Minibinder variants against a Micrarchaeota DUF424 protein

The starting design is a 93-residue helical minibinder that sits against the strands of a DUF424 domain-containing protein from unclassified Candidatus Micrarchaeota.

Target sequence: MFCRVHERFEADGSVTRVAAVCDAKLLGKKFESGGRVLDLKVHRSFYEGKRASAKEVLELLGGCKSANLVGEKAVACGKKAFGRAPSYKIKGVPVLLVFKA

Starting design: GSKSRMSKKDKAILLEVELAAYPLLGQSVSKKEFNKLSLKEQKRVLIEEMVEQVKDMSPELAKLILRVLNGEIPDPEVEKSFDEFYEEFMARQ

This is the structural model for those sequences.
């Protein structure tokens, strides 16, 4: 898998951390289904930071408030880290967005 | 803020949605159809997509975001923040 952390600095000095995780085989591909598009060619840099194992992804997700996860392996990690959250598919590719409240 | 109907925690979740959902926003309609929409309709599409991402976590927060960003509940700070997000989103299309 590939992963990247996106950080946003809040006005109160706190930091919001979002994990982006994608199965390596999906990067550089575009998936379209039912008028929905998942373009991992245009958005490659959103997910592609460093190569990570499932264990490394689970550790990373423990330090993040939210996540965007794409692919079977990435979504499985997200469900394990954040509990049961509904995922959806675009052209058979699972997508999971998780937000801590 | 106290001038805002949204709590600080709720505003932080909205910012997480903007950041995390970015690669998937504008995708509920074709790119061709989205580009034909007026500015108001483009914003509405993005708002609805963002609200759908929050629904399973907090139906109450999803309703509040929708009402604020549709102008039913005044929240100038949140409205300005979303307008800035929209401009960044459109600049990267």
């Amino acid at each position: 898998m590939f992963c990247r952390v996106h950080e946003r600095f809040e006005a109160d000095g706190s930091v919001t951390r979002v994990a982006a995780v994608c199965d390596a085989k999906l990067l550089g591909k575009k998936f379209e289904s039912g008028g929905r598009v998942l373009d991992l060619k245009v958005h490659r840099s959103f997910y592609e930071g460093k190569r990570a194992s499932a264990k490394e992804v689970l550790e990373l997700l423990g330090g993040c408030k939210s996540a965007n996860l794409v692919g079977e392996k990435a979504v499985a990690c997200g469900k394990k880290a954040f509990g049961r959250a509904p995922s959806y598919k675009i052209k058979g590719v699972p997508v999971l967005l998780v937000f801590k409240a | 803020g106290s001038k805002s109907r949204m709590s600080k925690k709720d505003k932080a979740i909205l910012l997480e949605v903007e950041l995390a959902a970015y690669p998937l926003l504008g995708q509920s309609v074709s790119k061709k159809e989205f580009n034909k929409l007026s500015l108001k309709e483009q914003k509405r599409v993005l708002i609805e997509e963002m609200v759908e991402q929050v629904k399973d976590m907090s139906p109450e927060l999803a309703k509040l975001i929708l009402r604020v960003l549709n102008g039913e509940i005044p929240d100038p700070e949140v409205e300005k923040s979303f307008d800035e997000f929209y401009e960044e989103f459109m600049a990267r299309q």

Binder helix 1 supplies most of the interface, reaching target R8, V18, H43, F46, L97 and F99, among others. The binder's loop residue Q27 rests on target V37, and helix 3 covers target L97, F99 and A101. All structures and binding effects here are computed and await experimental testing.

Trial 1. With L15E, the binder is predicted to hold the target more loosely than the starting design. L15, in helix 1, lies against target R8, while the variant has no reliable pose. Glutamate could in principle pair with arginine, so the result suggests that nonpolar contact with the arginine's long side chain matters more here. L15 stays.

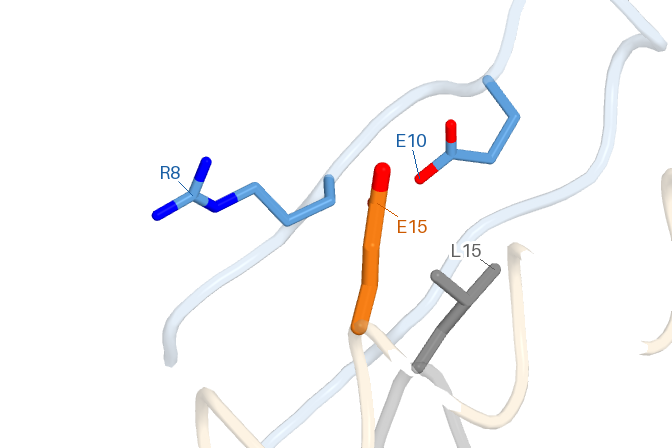
L15E near target R8 and E10, with the old side chain gray, the new one orange and target residues blue. Here and below, any dashes link polar atoms that lie close in one sampled model; the text follows the consensus of the predictions, so the two can differ.

Trial 2. I13K with M57Q yields a binder expected to grip more firmly than the best design so far. In helix 1, I13 touches target A101, whereas K13 hydrogen-bonds to the backbone of target K100. In helix 3, M57 rests on target F99 and A101, whereas Q57 meets target P86 and V98 and hydrogen-bonds to the backbone of L97 and F99. Binder Q53 also trades target F99 for a hydrogen bond to Y88, and binder V54 picks up F99. Satisfying exposed backbone groups plausibly explains the gain, though neither edit can be credited alone. Both are carried forward.

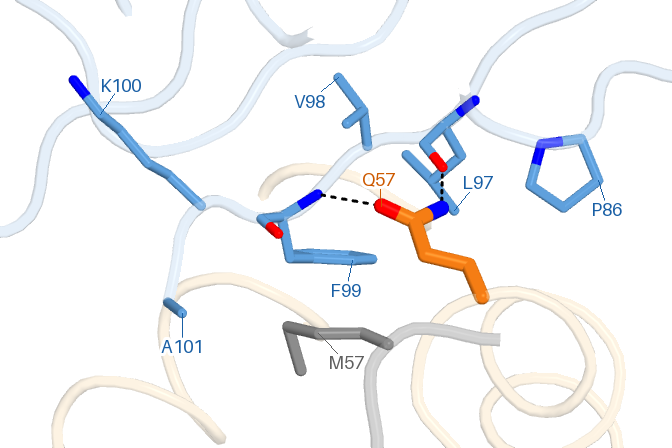
M57Q with target P86 and the stretch from L97 to A101.

Trial 3. For V54M, the computed verdict is about neutral. V54, in helix 3, sits against target F99, which methionine only grazes. Binder Q57 loses target P86, and binder L61 loses F99. These contacts apparently count for little, but the longer side chain offers no advantage, and V54 stays.

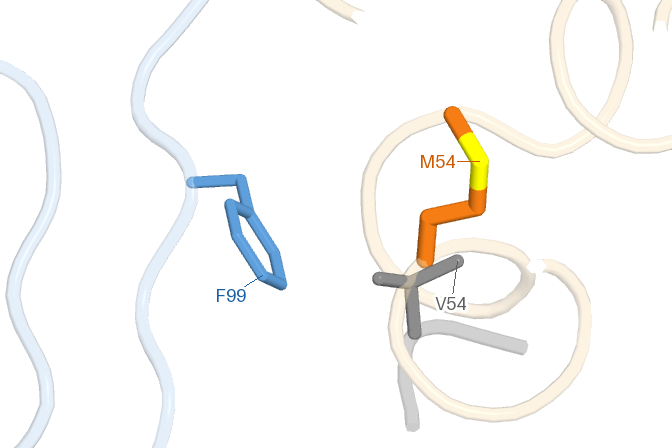
V54M beside target F99.

Trial 4. With L19F, predicted binding is looser. L19, in helix 1, contacts target R8 and V18. Phenylalanine keeps V18 but exchanges R8 for H6. The rigid ring may be too bulky to settle among these strand residues, and the edit is dropped.

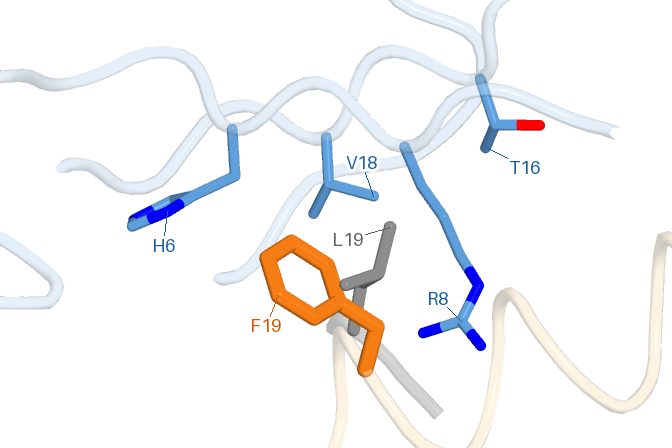
L19F among target H6, R8, T16 and V18.

Trial 5. E18N yields a weaker modelled grip than the best design so far. E18, in helix 1, forms a salt bridge with target R8, while the shorter, neutral asparagine finds no lasting partner. Binder L19 also shifts from target R8 to H6, and helix 3 loses packing against target Y88 and V98. Losing the charge pair is the likeliest cause. E18 stays.

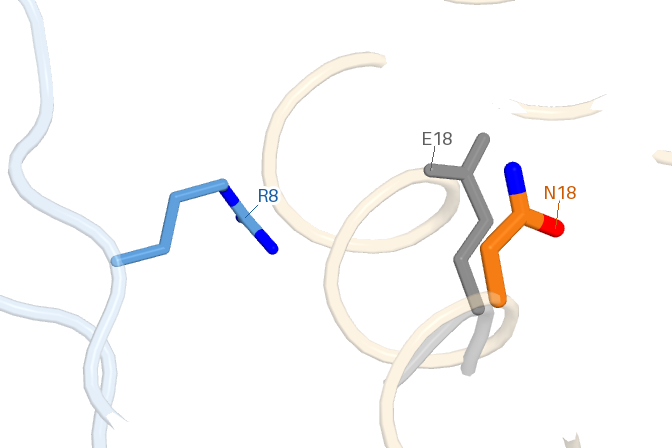
E18N beside target R8.

Trial 6. For Q27V, the predicted verdict is a large loss. Q27, in the loop after helix 1, leans on target V37, and the variant cannot be placed with confidence. A short, branched valine may lack the reach or polarity needed at this strand. Q27 is retained.

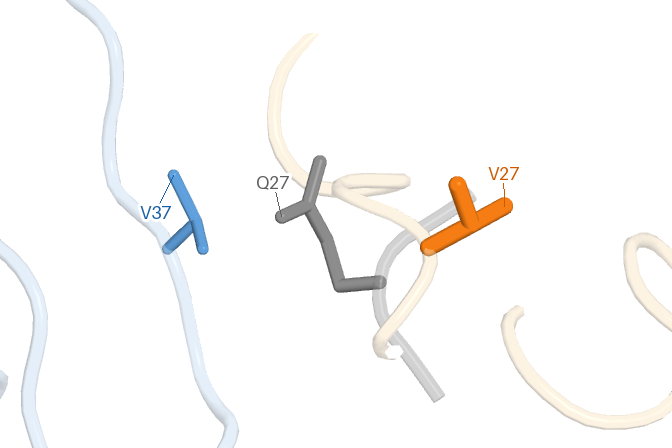
Q27V beside target V37.

Trial 7. With L19V, the binder is predicted to bind more tightly. Valine keeps leucine's contacts with target R8 and V18 and adds H6. Phenylalanine also reaches H6 but gives up R8, so a compact side chain that meets all three seems the better fit. L19V is carried forward.

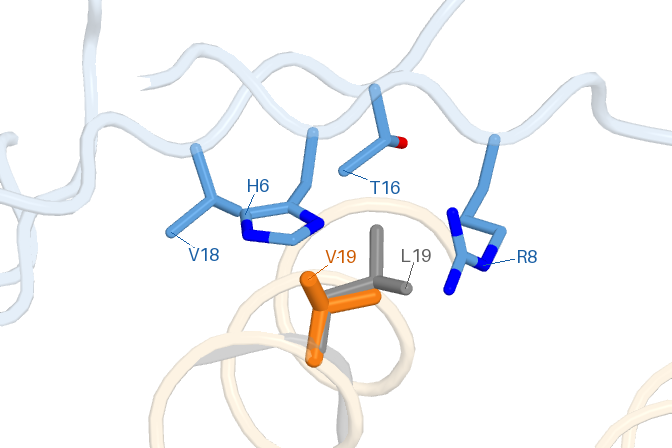
L19V among target H6, R8, T16 and V18.

Trial 8. D56W yields a binder expected to grip far less firmly. Aspartate and tryptophan alike only brush target P86 from helix 3, so the contacts do not explain the drop. D56 stays.

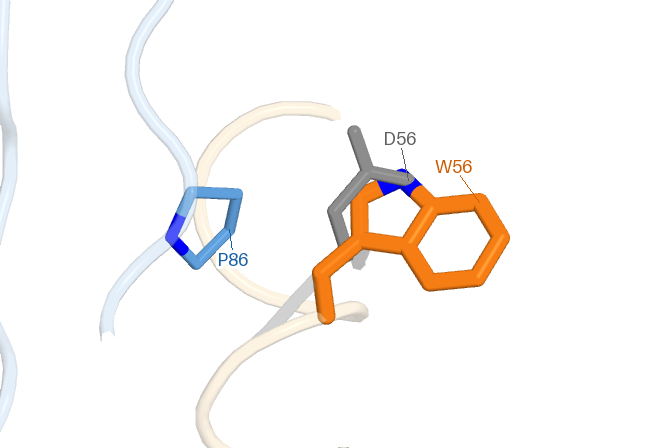
D56W beside target P86.

Trial 9. For P23M, the computed verdict is a large loss. P23, in helix 1, nestles against target H43, F46 and Y47, and methionine leaves no dependable pose. Proline's compact ring often stacks well on aromatic side chains, a fit that a long, flexible chain probably cannot copy. P23 stays.

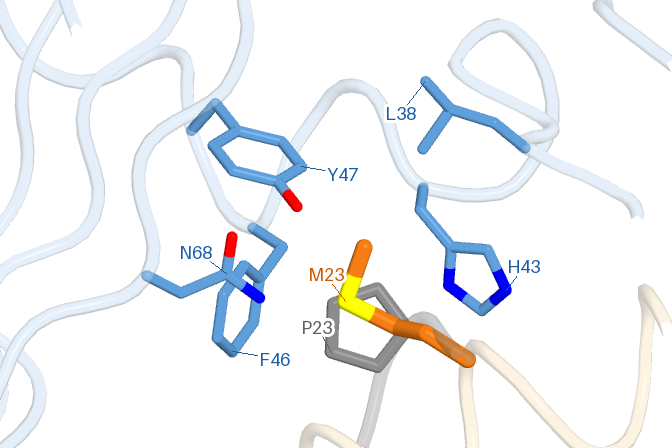
P23M laid onto the earlier design's pose, near target H43, F46 and Y47.

Trial 10. With K8G and A20V, both in helix 1, modelled binding is looser. Glycine gives up the salt bridge from K8 to target D12. V20 keeps alanine's contact with target F99 and its backbone hydrogen bond to N68, and adds target V18 and L97. However, binder L15 and V19 both lose target R8, and binder Q27 loses a hydrogen bond to the backbone of target V37. The missing charge, glycine's flexibility or crowding by valine could each contribute. Neither edit is kept.

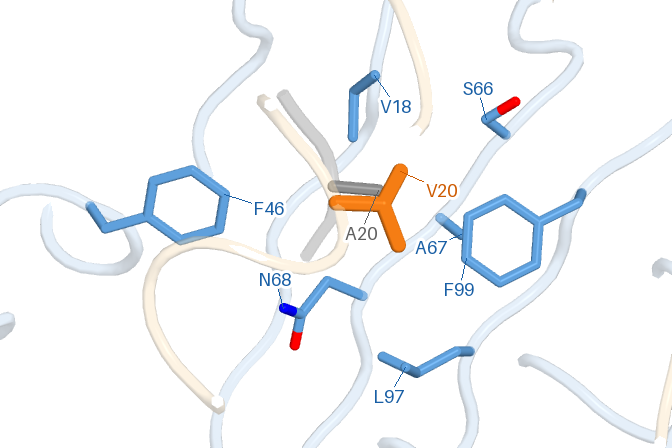
A20V among target V18, N68, L97 and F99.

Trial 11. K11Y with K13M yields a much weaker predicted grip. In helix 1, K11 has no stable partner, while Y11 reaches target E10. M13 loses lysine's hydrogen bond to the target K100 backbone and its contact with A101, and binder Q27 again loses its bond to target V37. Methionine's side chain cannot donate a hydrogen bond, which may matter, but the two edits are not separated. Both are dropped.

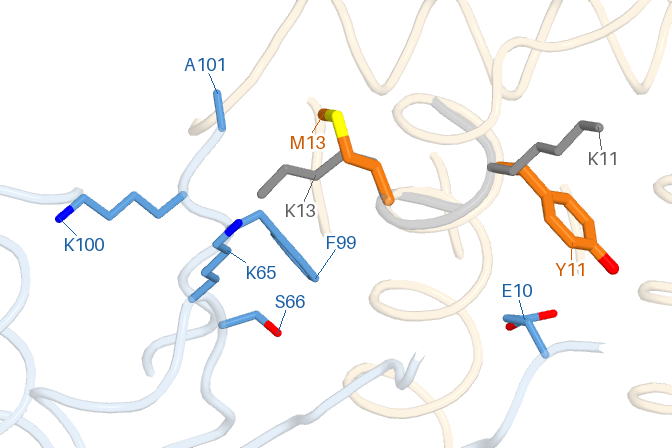
K11Y and K13M with target E10, F99, K100 and A101.

Trial 12. For Y22L, the computed verdict is a gain. Y22, in helix 1, lies against target H43, which leucine hardly reaches. Binder R92, in helix 5, now contacts H43 and hydrogen-bonds to target S45. The benefit may therefore be indirect, with the smaller side chain making room for the arginine. Y22L is carried forward.

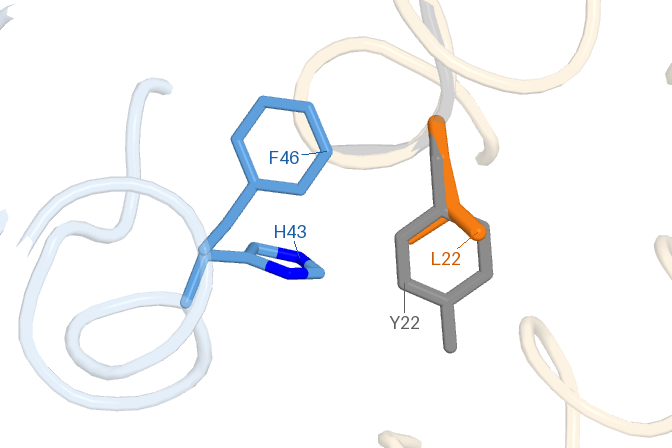
Y22L near target H43 and F46.

Trial 13. With P23Y, the binder is predicted to bind far more loosely. Proline's seat on target H43, F46 and Y47 gives way to an uncertain pose. Although this patch is aromatic, it seems to have no room for another large ring. The edit is dropped.

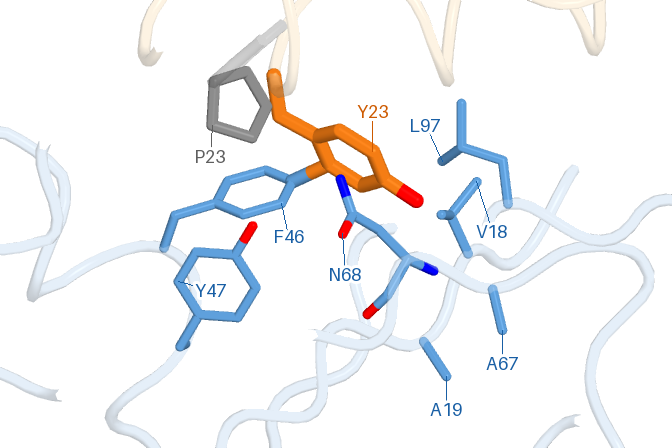
P23Y among target V18, F46, Y47 and N68.

Trial 14. P23S with L24I yields a far weaker computed grip than the best design so far. P23 contacts the target's aromatic patch, and its helix 1 neighbour L24 contacts target V95 and L97. The variant has no trustworthy pose. Serine offers less nonpolar surface and isoleucine has a different shape, but this trial alone cannot apportion the loss. Neither is kept.

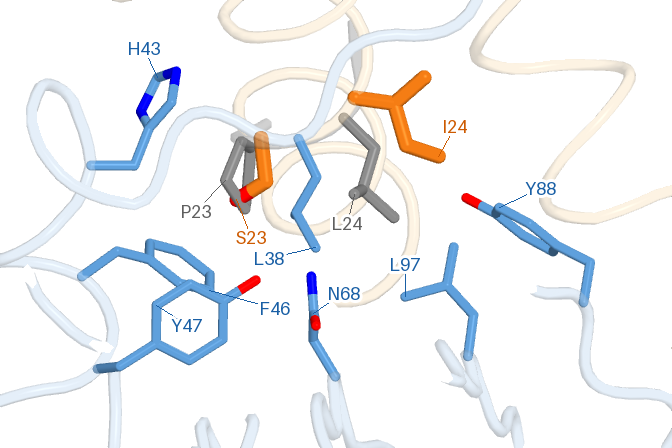
P23S and L24I laid onto the earlier design's pose, near target H43, F46, Y47 and L97.

Trial 15. For L24I alone, the predicted verdict is a loss. Isoleucine keeps target L97 but loses V95, perhaps because it branches closer to the backbone. Binder E16 also loses target F99, and binder R92 its hydrogen bond to target S45. The drop is smaller than in trial 14, suggesting that P23S adds to the damage there. L24 stays.

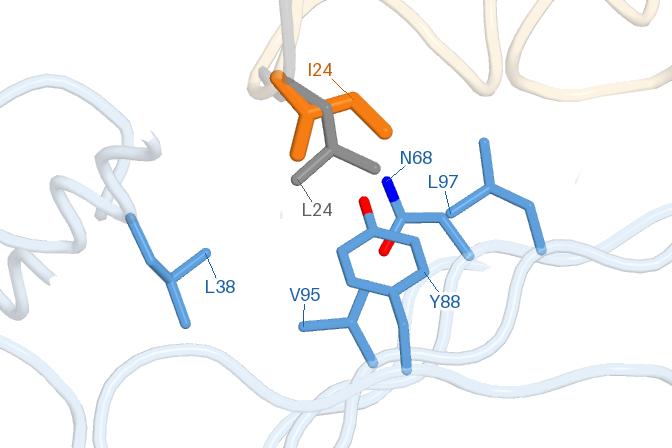
L24I among target L38, Y88, V95 and L97.

Trial 16. With A20Y, modelled binding is much looser. A20 touches target F99 and sits close enough for a backbone hydrogen bond to target N68. The tyrosine variant finds no convincing pose, probably because the ring cannot fit where the helix approaches so closely. A20 stays.

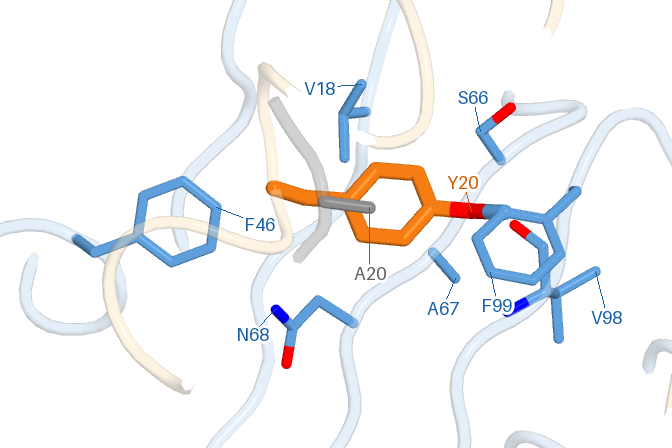
A20Y among target V18, F46, N68 and F99.

Trial 17. P23W yields a binder expected to grip far less firmly. No clear pose replaces proline's contacts with target H43, F46 and Y47. Since methionine, tyrosine and the serine-containing variant also fare poorly, the patch seems to favor proline's particular shape as well as its small size. P23 stays.

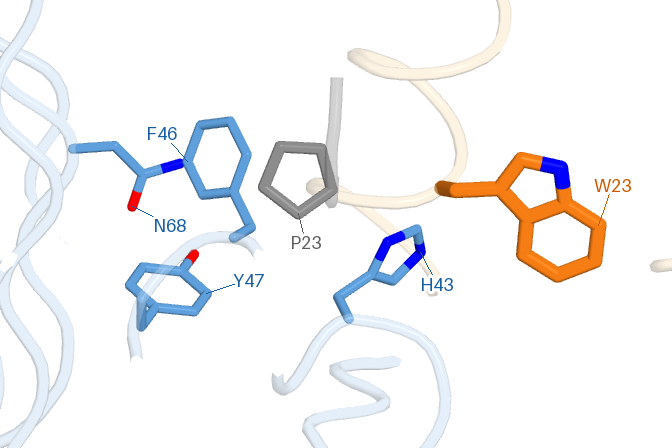
P23W laid onto the earlier design's pose, near target H43, F46, Y47 and N68.

Trial 18. For L22E, the computed verdict is a loss. L22 skims target H43, and glutamate only skims H43 and F46. Binder R92 loses its contact with H43. Binder Q57 loses target V98 and swaps its hydrogen bond to the target backbone at F99 for one at P86. A negative charge may suit this aromatic edge poorly or draw R92 away. L22 stays.

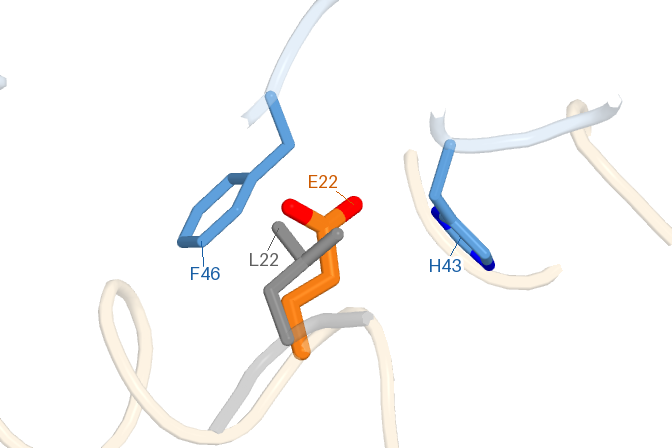
L22E near target H43 and F46.

The best design overall comes from trial 12 and carries I13K, L19V, Y22L and M57Q. Its predicted binding is far better than that of the start, and its interface is modelled with confidence.

Final design: GSKSRMSKKDKAKLLEVEVAALPLLGQSVSKKEFNKLSLKEQKRVLIEEMVEQVKDQSPELAKLILRVLNGEIPDPEVEKSFDEFYEEFMARQ

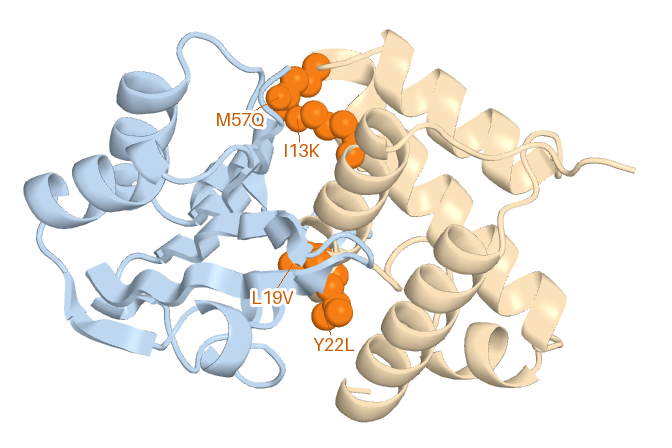
The final complex, with the target pale blue, the binder pale orange and side chains that differ from the start as orange spheres.

The predictions favor a closely fitted, nonpolar face on binder helix 1. That means L15 on target R8, a compact V19 among target H6, R8 and V18, a small A20 by target N68 and F99, P23 on target H43, F46 and Y47, and L24 on target V95 and L97. At binder position 22, leucine is preferred to tyrosine or glutamate, apparently because it lets binder R92 reach target H43 and S45.

Around that face, they favor long polar side chains that hydrogen-bond to the target's backbone: binder K13 to K100, Q27 to V37, and Q57 to L97 and F99, with K13 and Q57 favored as a pair. Complementary charges also feature. Binder K8 pairs with target D12, and glutamate is preferred to asparagine at binder position 18, although in the final model the salt bridge to target R8 comes from binder E88.

The predictions argue against replacing binder P23, putting aromatic rings at positions 19, 20 or 56, placing glutamate at 15 or 22, and using side chains that branch near the backbone at 24 or 27.